# Designing a Minibinder Against a PC4 Domain Protein

The target is the transcriptional coactivator p15 (PC4) C-terminal domain-containing protein from Pteriomorphia.

Target sequence: MENARCNIELNNNRFVQAKEWKDQIRIDVREWELKDGKLIPTRKGISLSLNRWKLLTNSFDKLDQALAEQKDHSSHLGENVYSSVQARANCVNIRQYWLPPNETEVVPTRKGITLRPGEYAKLKDVV

Starting minibinder: MKTVVFKSEEEENAFFKKLYEKYVFKLAEEMGVKVSFEELAKFAKSKGVNIDDLTPEEIEKLYKELVKKL

A model of the two together, with the target as the first chain:
Amino acid sequence: MENARCNIELNNNRFVQAKEWKDQIRIDVREWELKDGKLIPTRKGISLSLNRWKLLTNSFDKLDQALAEQKDHSSHLGENVYSSVQARANCVNIRQYWLPPNETEVVPTRKGITLRPGEYAKLKDVV
Amino acid sequence: MKTVVFKSEEEENAFFKKLYEKYVFKLAEEMGVKVSFEELAKFAKSKGVNIDDLTPEEIEKLYKELVKKL
């Protein structure tokens, strides 16, 4: 049984959902696909605690500046989760990273989503 | 930390495939049991899972599960 408290479309079958589970709110930002007449979540997405969501919203001014200035940027959202701009791609990325054994630098995982500027603008409107 | 934004799904898949193949090769050396990426991918598929969707930690668990069945 789904307990979505909100469900906001960002475009291109991408949605922001707020769900409550055991008195905790999770914010899911995810790409969905239409399969046999039903929208099914894909793996291209990330589920954020409310604390990580707040850190994401706190990074919006920096992400906005990076997009406008066409400069790369990243903000750490805790637990190896980052929001970033890659200027050449003109996109906002929200993604979990991983520190491999015996390594000193984190690498990306598939748990994440890359938003076009219009989709990112709609994400900001959820605040 | 690296900012990684891919231009296409093909570029993304190629990047993660290379990363995962390297990790599976390291697991084979560490465990002394030779399981290819293809064998691991087939095992994942038998469980309804696309290996490209797994984190490195999930791949390690899957590898160990397959080795137990050998």

All structures here, and every gain, loss or lack of change in binding, are computational estimates rather than measurements.

## The binder's N-terminal loop

Relative to the starting design, T3->P + V5->Y makes the predicted interaction with the target stronger. Proline rests on target S84, whereas threonine lay against Q86. Tyrosine keeps valine's contact with target A89, reaches T114 and forms a backbone hydrogen bond with Q86. A stiffer loop and a larger side chain may both help. This variant becomes the parent.

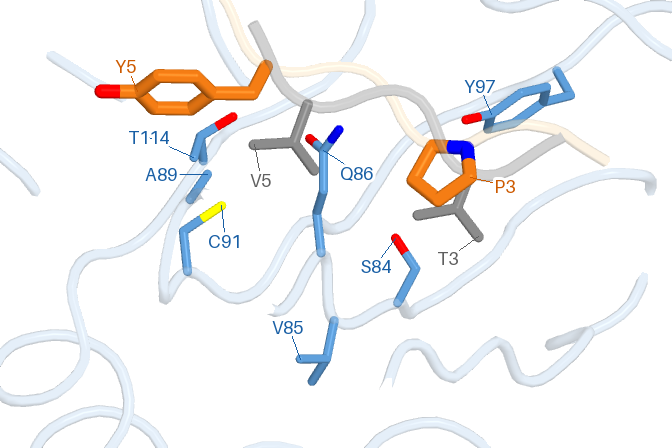
T3->P + V5->Y near target S84, Q86, A89 and T114, with old side chains gray, new ones orange and target residues blue. Dashes in these pictures mark polar contacts in a single prediction; the text goes by what most predictions agree on, which may be fewer bonds.

## The surface around target W98 and V107

With E39->Q + P56->E installed, the design is expected to be an inferior binder. Position 39, in helix 2, makes no lasting target contact with either side chain. At the start of helix 3, proline lay against target W98 and T109, while glutamate keeps only W98, which may explain the decline. The parent is retained.

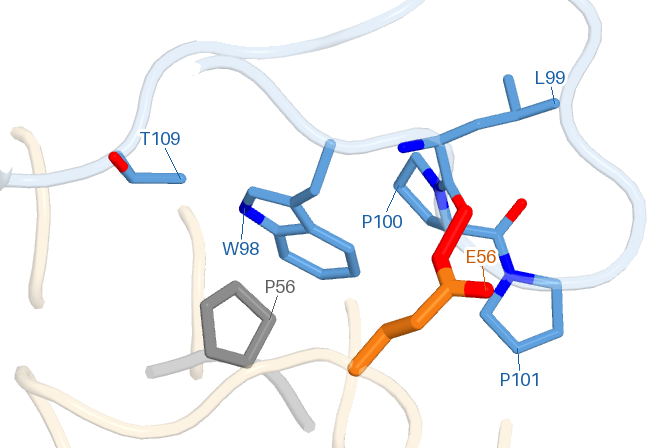
P56->E beside target W98 and T109.

In the L19->I + P56->E variant, the modelled interaction is greatly weakened, and no reliable complex emerges. In the parent, L19 in helix 1 packs against target V107 and P108, and P56 against W98 and T109. Reshaping both nonpolar contacts at once may be too disruptive, but neither substitution can be blamed alone.

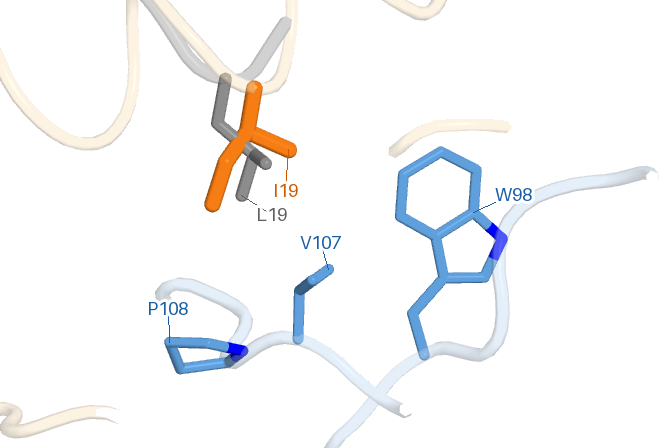
L19->I beside target W98, V107 and P108.

The binder bearing M31->E + E39->Q + P56->E is predicted to outperform the parent by a wide margin, and replaces it. E56 again keeps target W98 and gives up T109. Elsewhere, binder E12 gains a salt bridge and Y20 a hydrogen bond to target R110, while binder Y23 shifts from target P101 to P100.

Only M31->E separates this variant from the weaker E39->Q + P56->E, so it makes the difference in this background. Yet loop position 31 has no stable target contact before or after. Its effect is presumably indirect, perhaps through the binder's fold or its charge, since the target site is rich in basic residues.

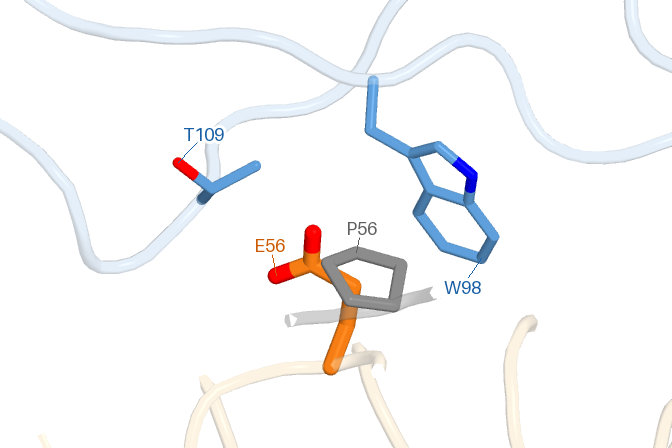
P56->E next to target W98 and T109.

## Target R43, K44 and R110 and their surroundings

Compared with the parent, P3->I + E9->Q + N13->D makes the predicted interaction much weaker and leaves no dependable pose. Binder P3 sat on target S84, E9 grazed K44, and N13 hydrogen-bonded to R110. Aspartate might seem a natural partner for arginine, but it arrives together with a more flexible loop and a neutralized E9, so its own effect is unknown.

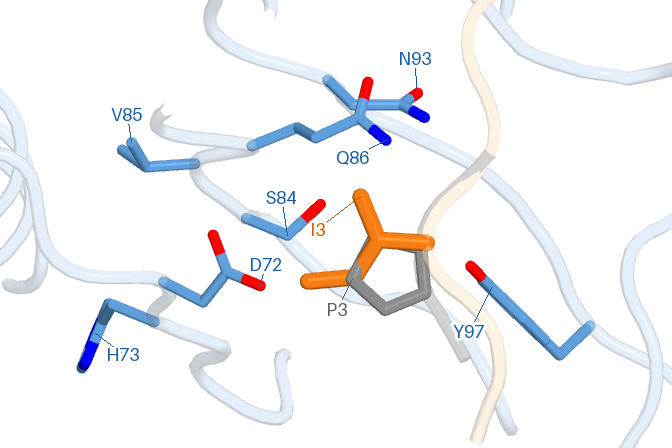
P3->I near target S84, V85 and Q86.

With L19->Y + E58->K in place, the model points to a far inferior binder, which it cannot place with confidence. Tyrosine may be too bulky for the space L19 fills against target V107 and P108. In helix 3, lysine puts a positive charge where E58 paired with target R43, inviting repulsion.

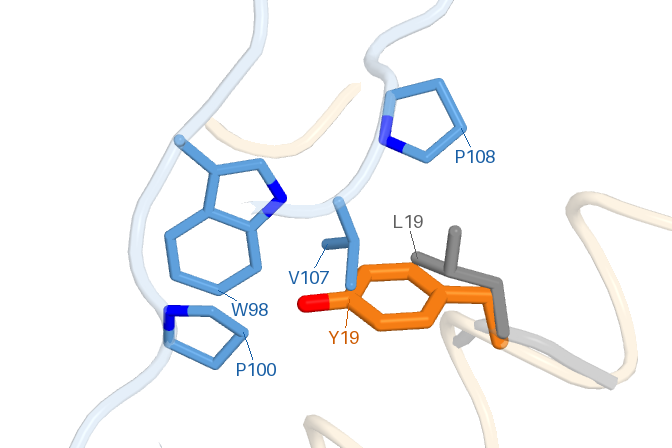
L19->Y beside target V107 and P108.

In the N13->Q + D53->M + L54->Y variant, the computed interaction is sharply weakened, although some contacts grow. In the loop before helix 3, M53 keeps aspartate's backbone hydrogen bond with target R43 and adds packing. Y54 makes a backbone hydrogen bond with target R110, which leucine only brushed.

However, the longer Q13 loses asparagine's hydrogen bond to R110, binder E12 loses its salt bridge there, and binder V24 and L27 leave target W98. The local gains apparently cannot offset the disturbance along helix 1.

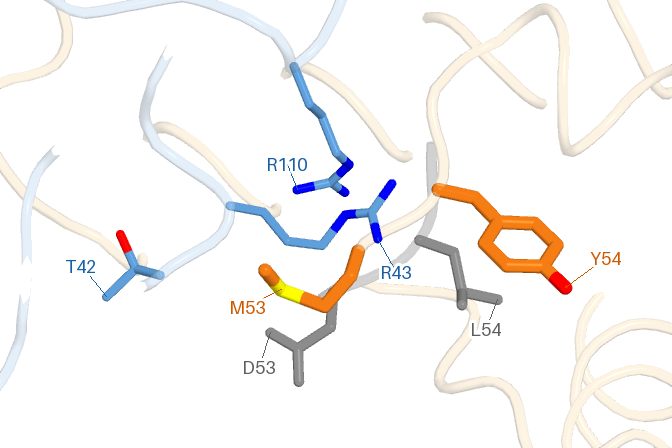
D53->M + L54->Y beside target R43 and R110.

## Packing near target Q86 and W98

The binder carrying Y5->V + V24->A + E56->P is predicted to fall far short of the parent. V5 still touches target A89, C91 and T114, but only packs against Q86, where Y5 had a backbone hydrogen bond. In helix 1, alanine no longer reaches target W98 as V24 did. P56 regains target T109 and binder P3 gains contacts, but binder V4 leaves target R95 and L19 leaves P108. The smaller side chains probably loosen the fit.

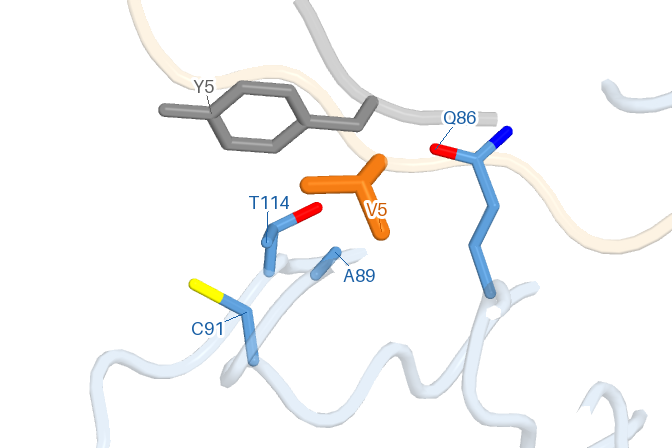
Y5->V among target Q86, A89, C91 and T114.

Relative to the parent, P3->Y + Y5->F + V24->K makes the modelled interaction far weaker, with no credible pose. Tyrosine adds bulk where P3 met target S84, phenylalanine removes the hydroxyl from the ring lying on target A89, C91 and T114, and lysine brings charge to a nonpolar contact with target W98. Any of these could contribute.

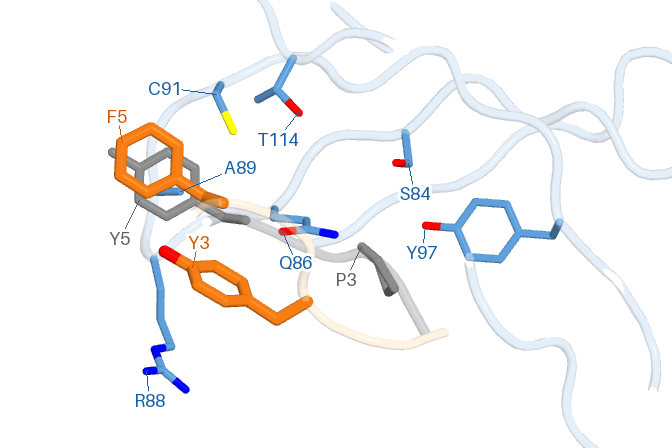
P3->Y + Y5->F near target S84, Q86, A89 and T114.

## The acidic side chains and the patch at target P108

With E12->N + D53->E installed, the design is expected to be a much poorer binder, and its placement is uncertain. E12, in helix 1, formed salt bridges with target K44 and R110, which the shorter, neutral asparagine cannot reproduce. Lengthening D53 preserves charge but could disturb its backbone hydrogen bond with target R43.

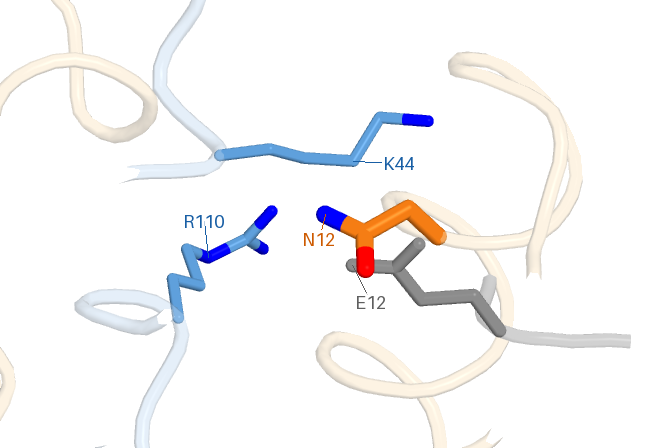
E12->N beside target K44 and R110.

In the E12->Q + F15->E + E56->Q variant, the predicted interaction is severely weakened, and no trustworthy complex forms. Glutamine keeps the length of E12 but lacks the charge that paired with target K44 and R110. Glutamate replaces an aromatic ring on target P108, a poor match for a nonpolar surface, and position 56, beside target W98, loses its charge. The individual costs cannot be separated.

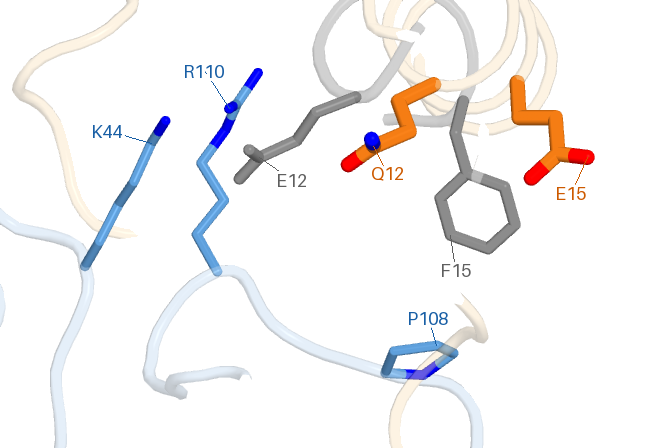
E12->Q + F15->E near target K44, P108 and R110, with the variant laid onto the parent's pose.

The binder bearing V4->Q + E58->Q performs far below the parent in the prediction and finds no convincing pose. V4 nestled against target R95 and P108, where a longer, polar side chain may fit badly. Neutralizing E58 also removes its salt bridge with target R43, though that need not be the cause.

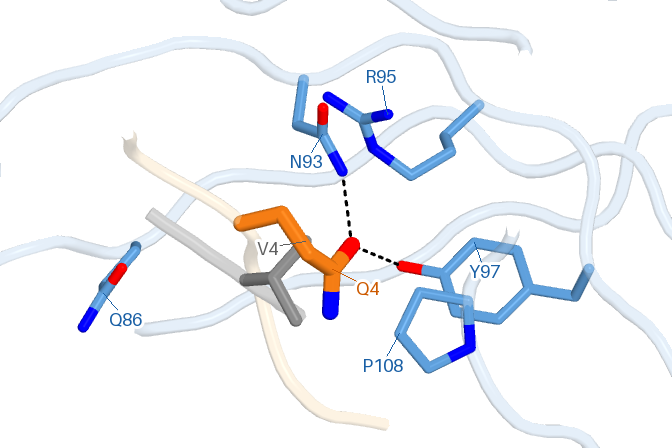
V4->Q near target R95 and P108.

Against the parent, F16->W + D52->E makes the computed interaction much weaker, and the binder cannot be reliably positioned. F16, in helix 1, lay along target P108, T109 and R110, while loop residue D52 held R110 by a salt bridge and a backbone hydrogen bond. Both substitutions conserve chemistry but add size, suggesting limited room around R110.

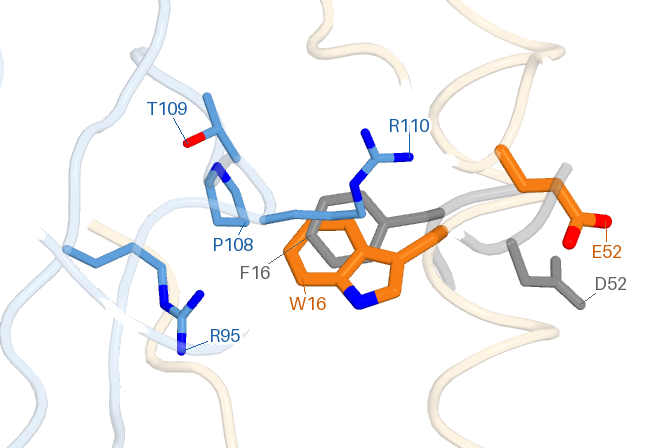
F16->W + D52->E around target P108, T109 and R110.

With V4->L + L27->V introduced, the design is predicted to be a far inferior binder, again without a well-defined complex. Leucine may crowd the site V4 occupied at target R95 and P108. Valine, shorter and less suited to a helix, may not reach target W98 and P101 as L27 did. Hydrophobicity alone does not seem sufficient.

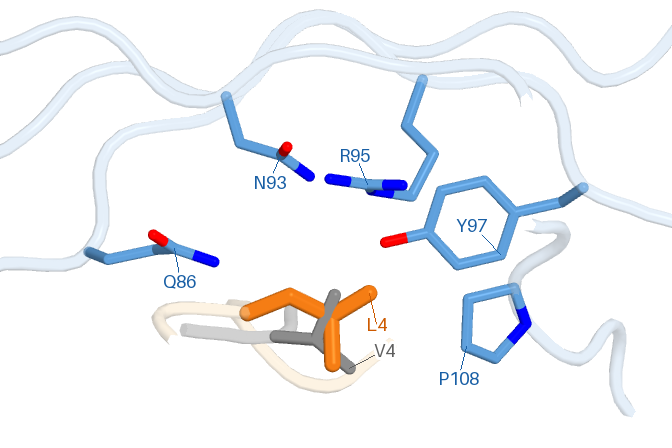
V4->L near target R95 and P108.

## Helices 1 and 3 and the N-terminal loop

In the L19->I + E58->D variant, the modelled interaction is strengthened, and this design becomes the parent. The substituted positions do not explain the gain: I19 only skims target V107 and P108, where leucine packed, and D58 gives up the salt bridge with target R43.

Instead, binder E12 now pairs with R43, and P3 adds contact with target Q86. Binder E56 leaves target W98 and hydrogen-bonds to the backbone of R110, while binder D52 loses its backbone hydrogen bond there. This rearrangement may be the benefit. Since I19 and E56 fared badly together in an earlier parent, their value evidently depends on the surrounding sequence.

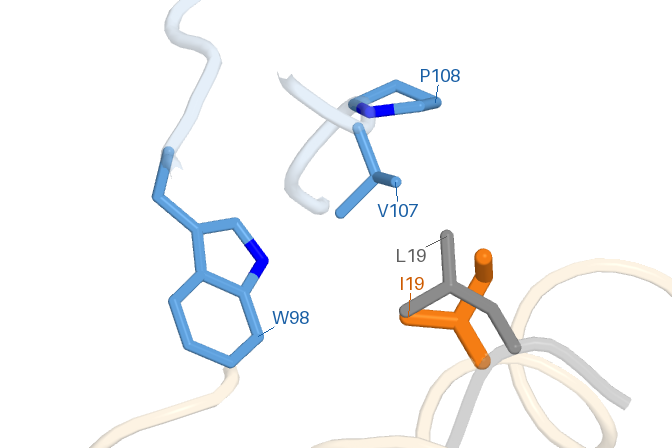
L19->I next to target V107 and P108.

The binder with I19->A + E57->R is expected to underperform the new parent greatly, and has no reliable pose. Alanine probably removes the light contact that I19 kept with target V107 and P108. In helix 3, arginine sets a like charge opposite target K111, which formed a salt bridge with E57.

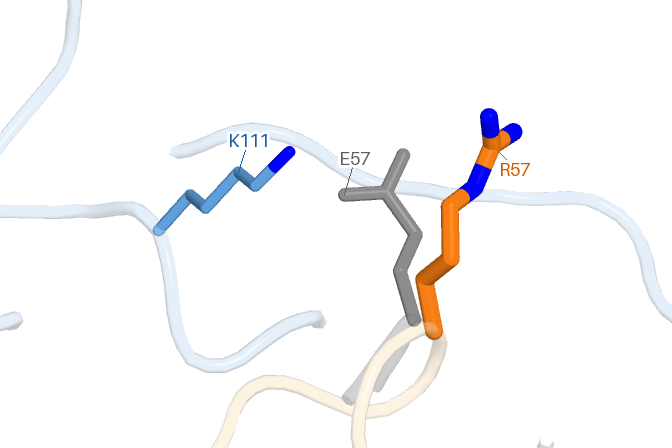
E57->R beside target K111, with the variant laid onto the parent's pose.

Relative to the parent, P3->T + Y5->V makes the predicted interaction far weaker. T3 touches target Q86 but loses S84. V5 packs on target Q86 and A89 but loses C91, T114 and the backbone hydrogen bond. Binder M1 also leaves target V106, and E57 loses its salt bridge with K111. This reversal of the first variant supports the proline and tyrosine as a pair.

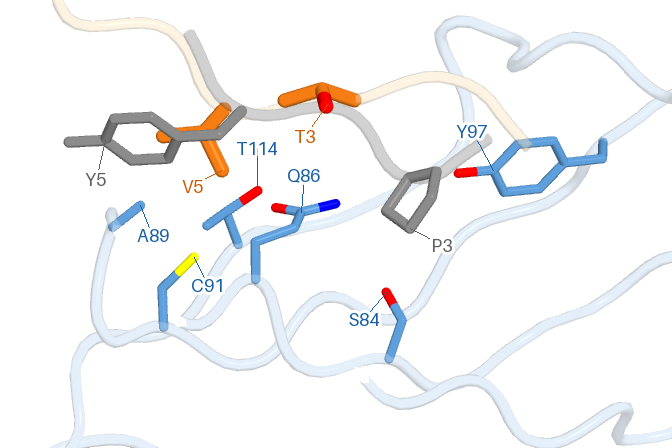
P3->T + Y5->V near target S84, Q86, C91 and T114.

## What the target asks of a binder

The best design carries T3->P + V5->Y + L19->I + M31->E + E39->Q + P56->E + E58->D. It has a confidently modelled interface and is predicted to bind far better than the starting design.

Final minibinder: MKPVYFKSEEEENAFFKKIYEKYVFKLAEEEGVKVSFEQLAKFAKSKGVNIDDLTEEDIEKLYKELVKKL

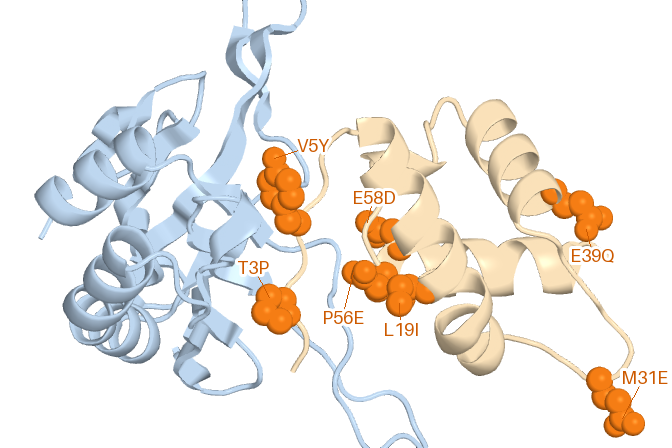
The whole final complex, with the target pale blue, the binder pale orange and side chains that differ from the start as orange spheres.

The predictions favor an N-terminal loop fitted closely to the target's strands, with backbone hydrogen bonds from binder K2 to target Y97, V4 to N93 and Y5 to Q86. Proline at binder position 3, a compact valine at 4 and tyrosine at 5 suit this surface.

Along helix 1, they favor nonpolar side chains of the right size. Binder F15 and F16 cover target P108, while Y23, V24 and L27 gather around target W98. Position 19 accepts leucine or, depending on context, isoleucine.

The target's basic residues are best met by acids and hydrogen-bonding groups. Binder E9 pairs with target R43 and K44, E12 with R43 and R110, D52 with R110, and E57 with K111. Binder N13, Y20 and E56 add hydrogen bonds to R110. Glutamate at binder position 31 is also favored, despite making no steady contact.

Because substitutions were tested in groups, the cautions apply to combinations. The predictions disfavor variants that neutralize E12, place positive charge opposite target R43 or K111, put charged or polar groups on the nonpolar contacts of V4, F15 and V24, enlarge V4, F16 or D52, or trim the side chains at binder positions 5, 19, 24 and 27.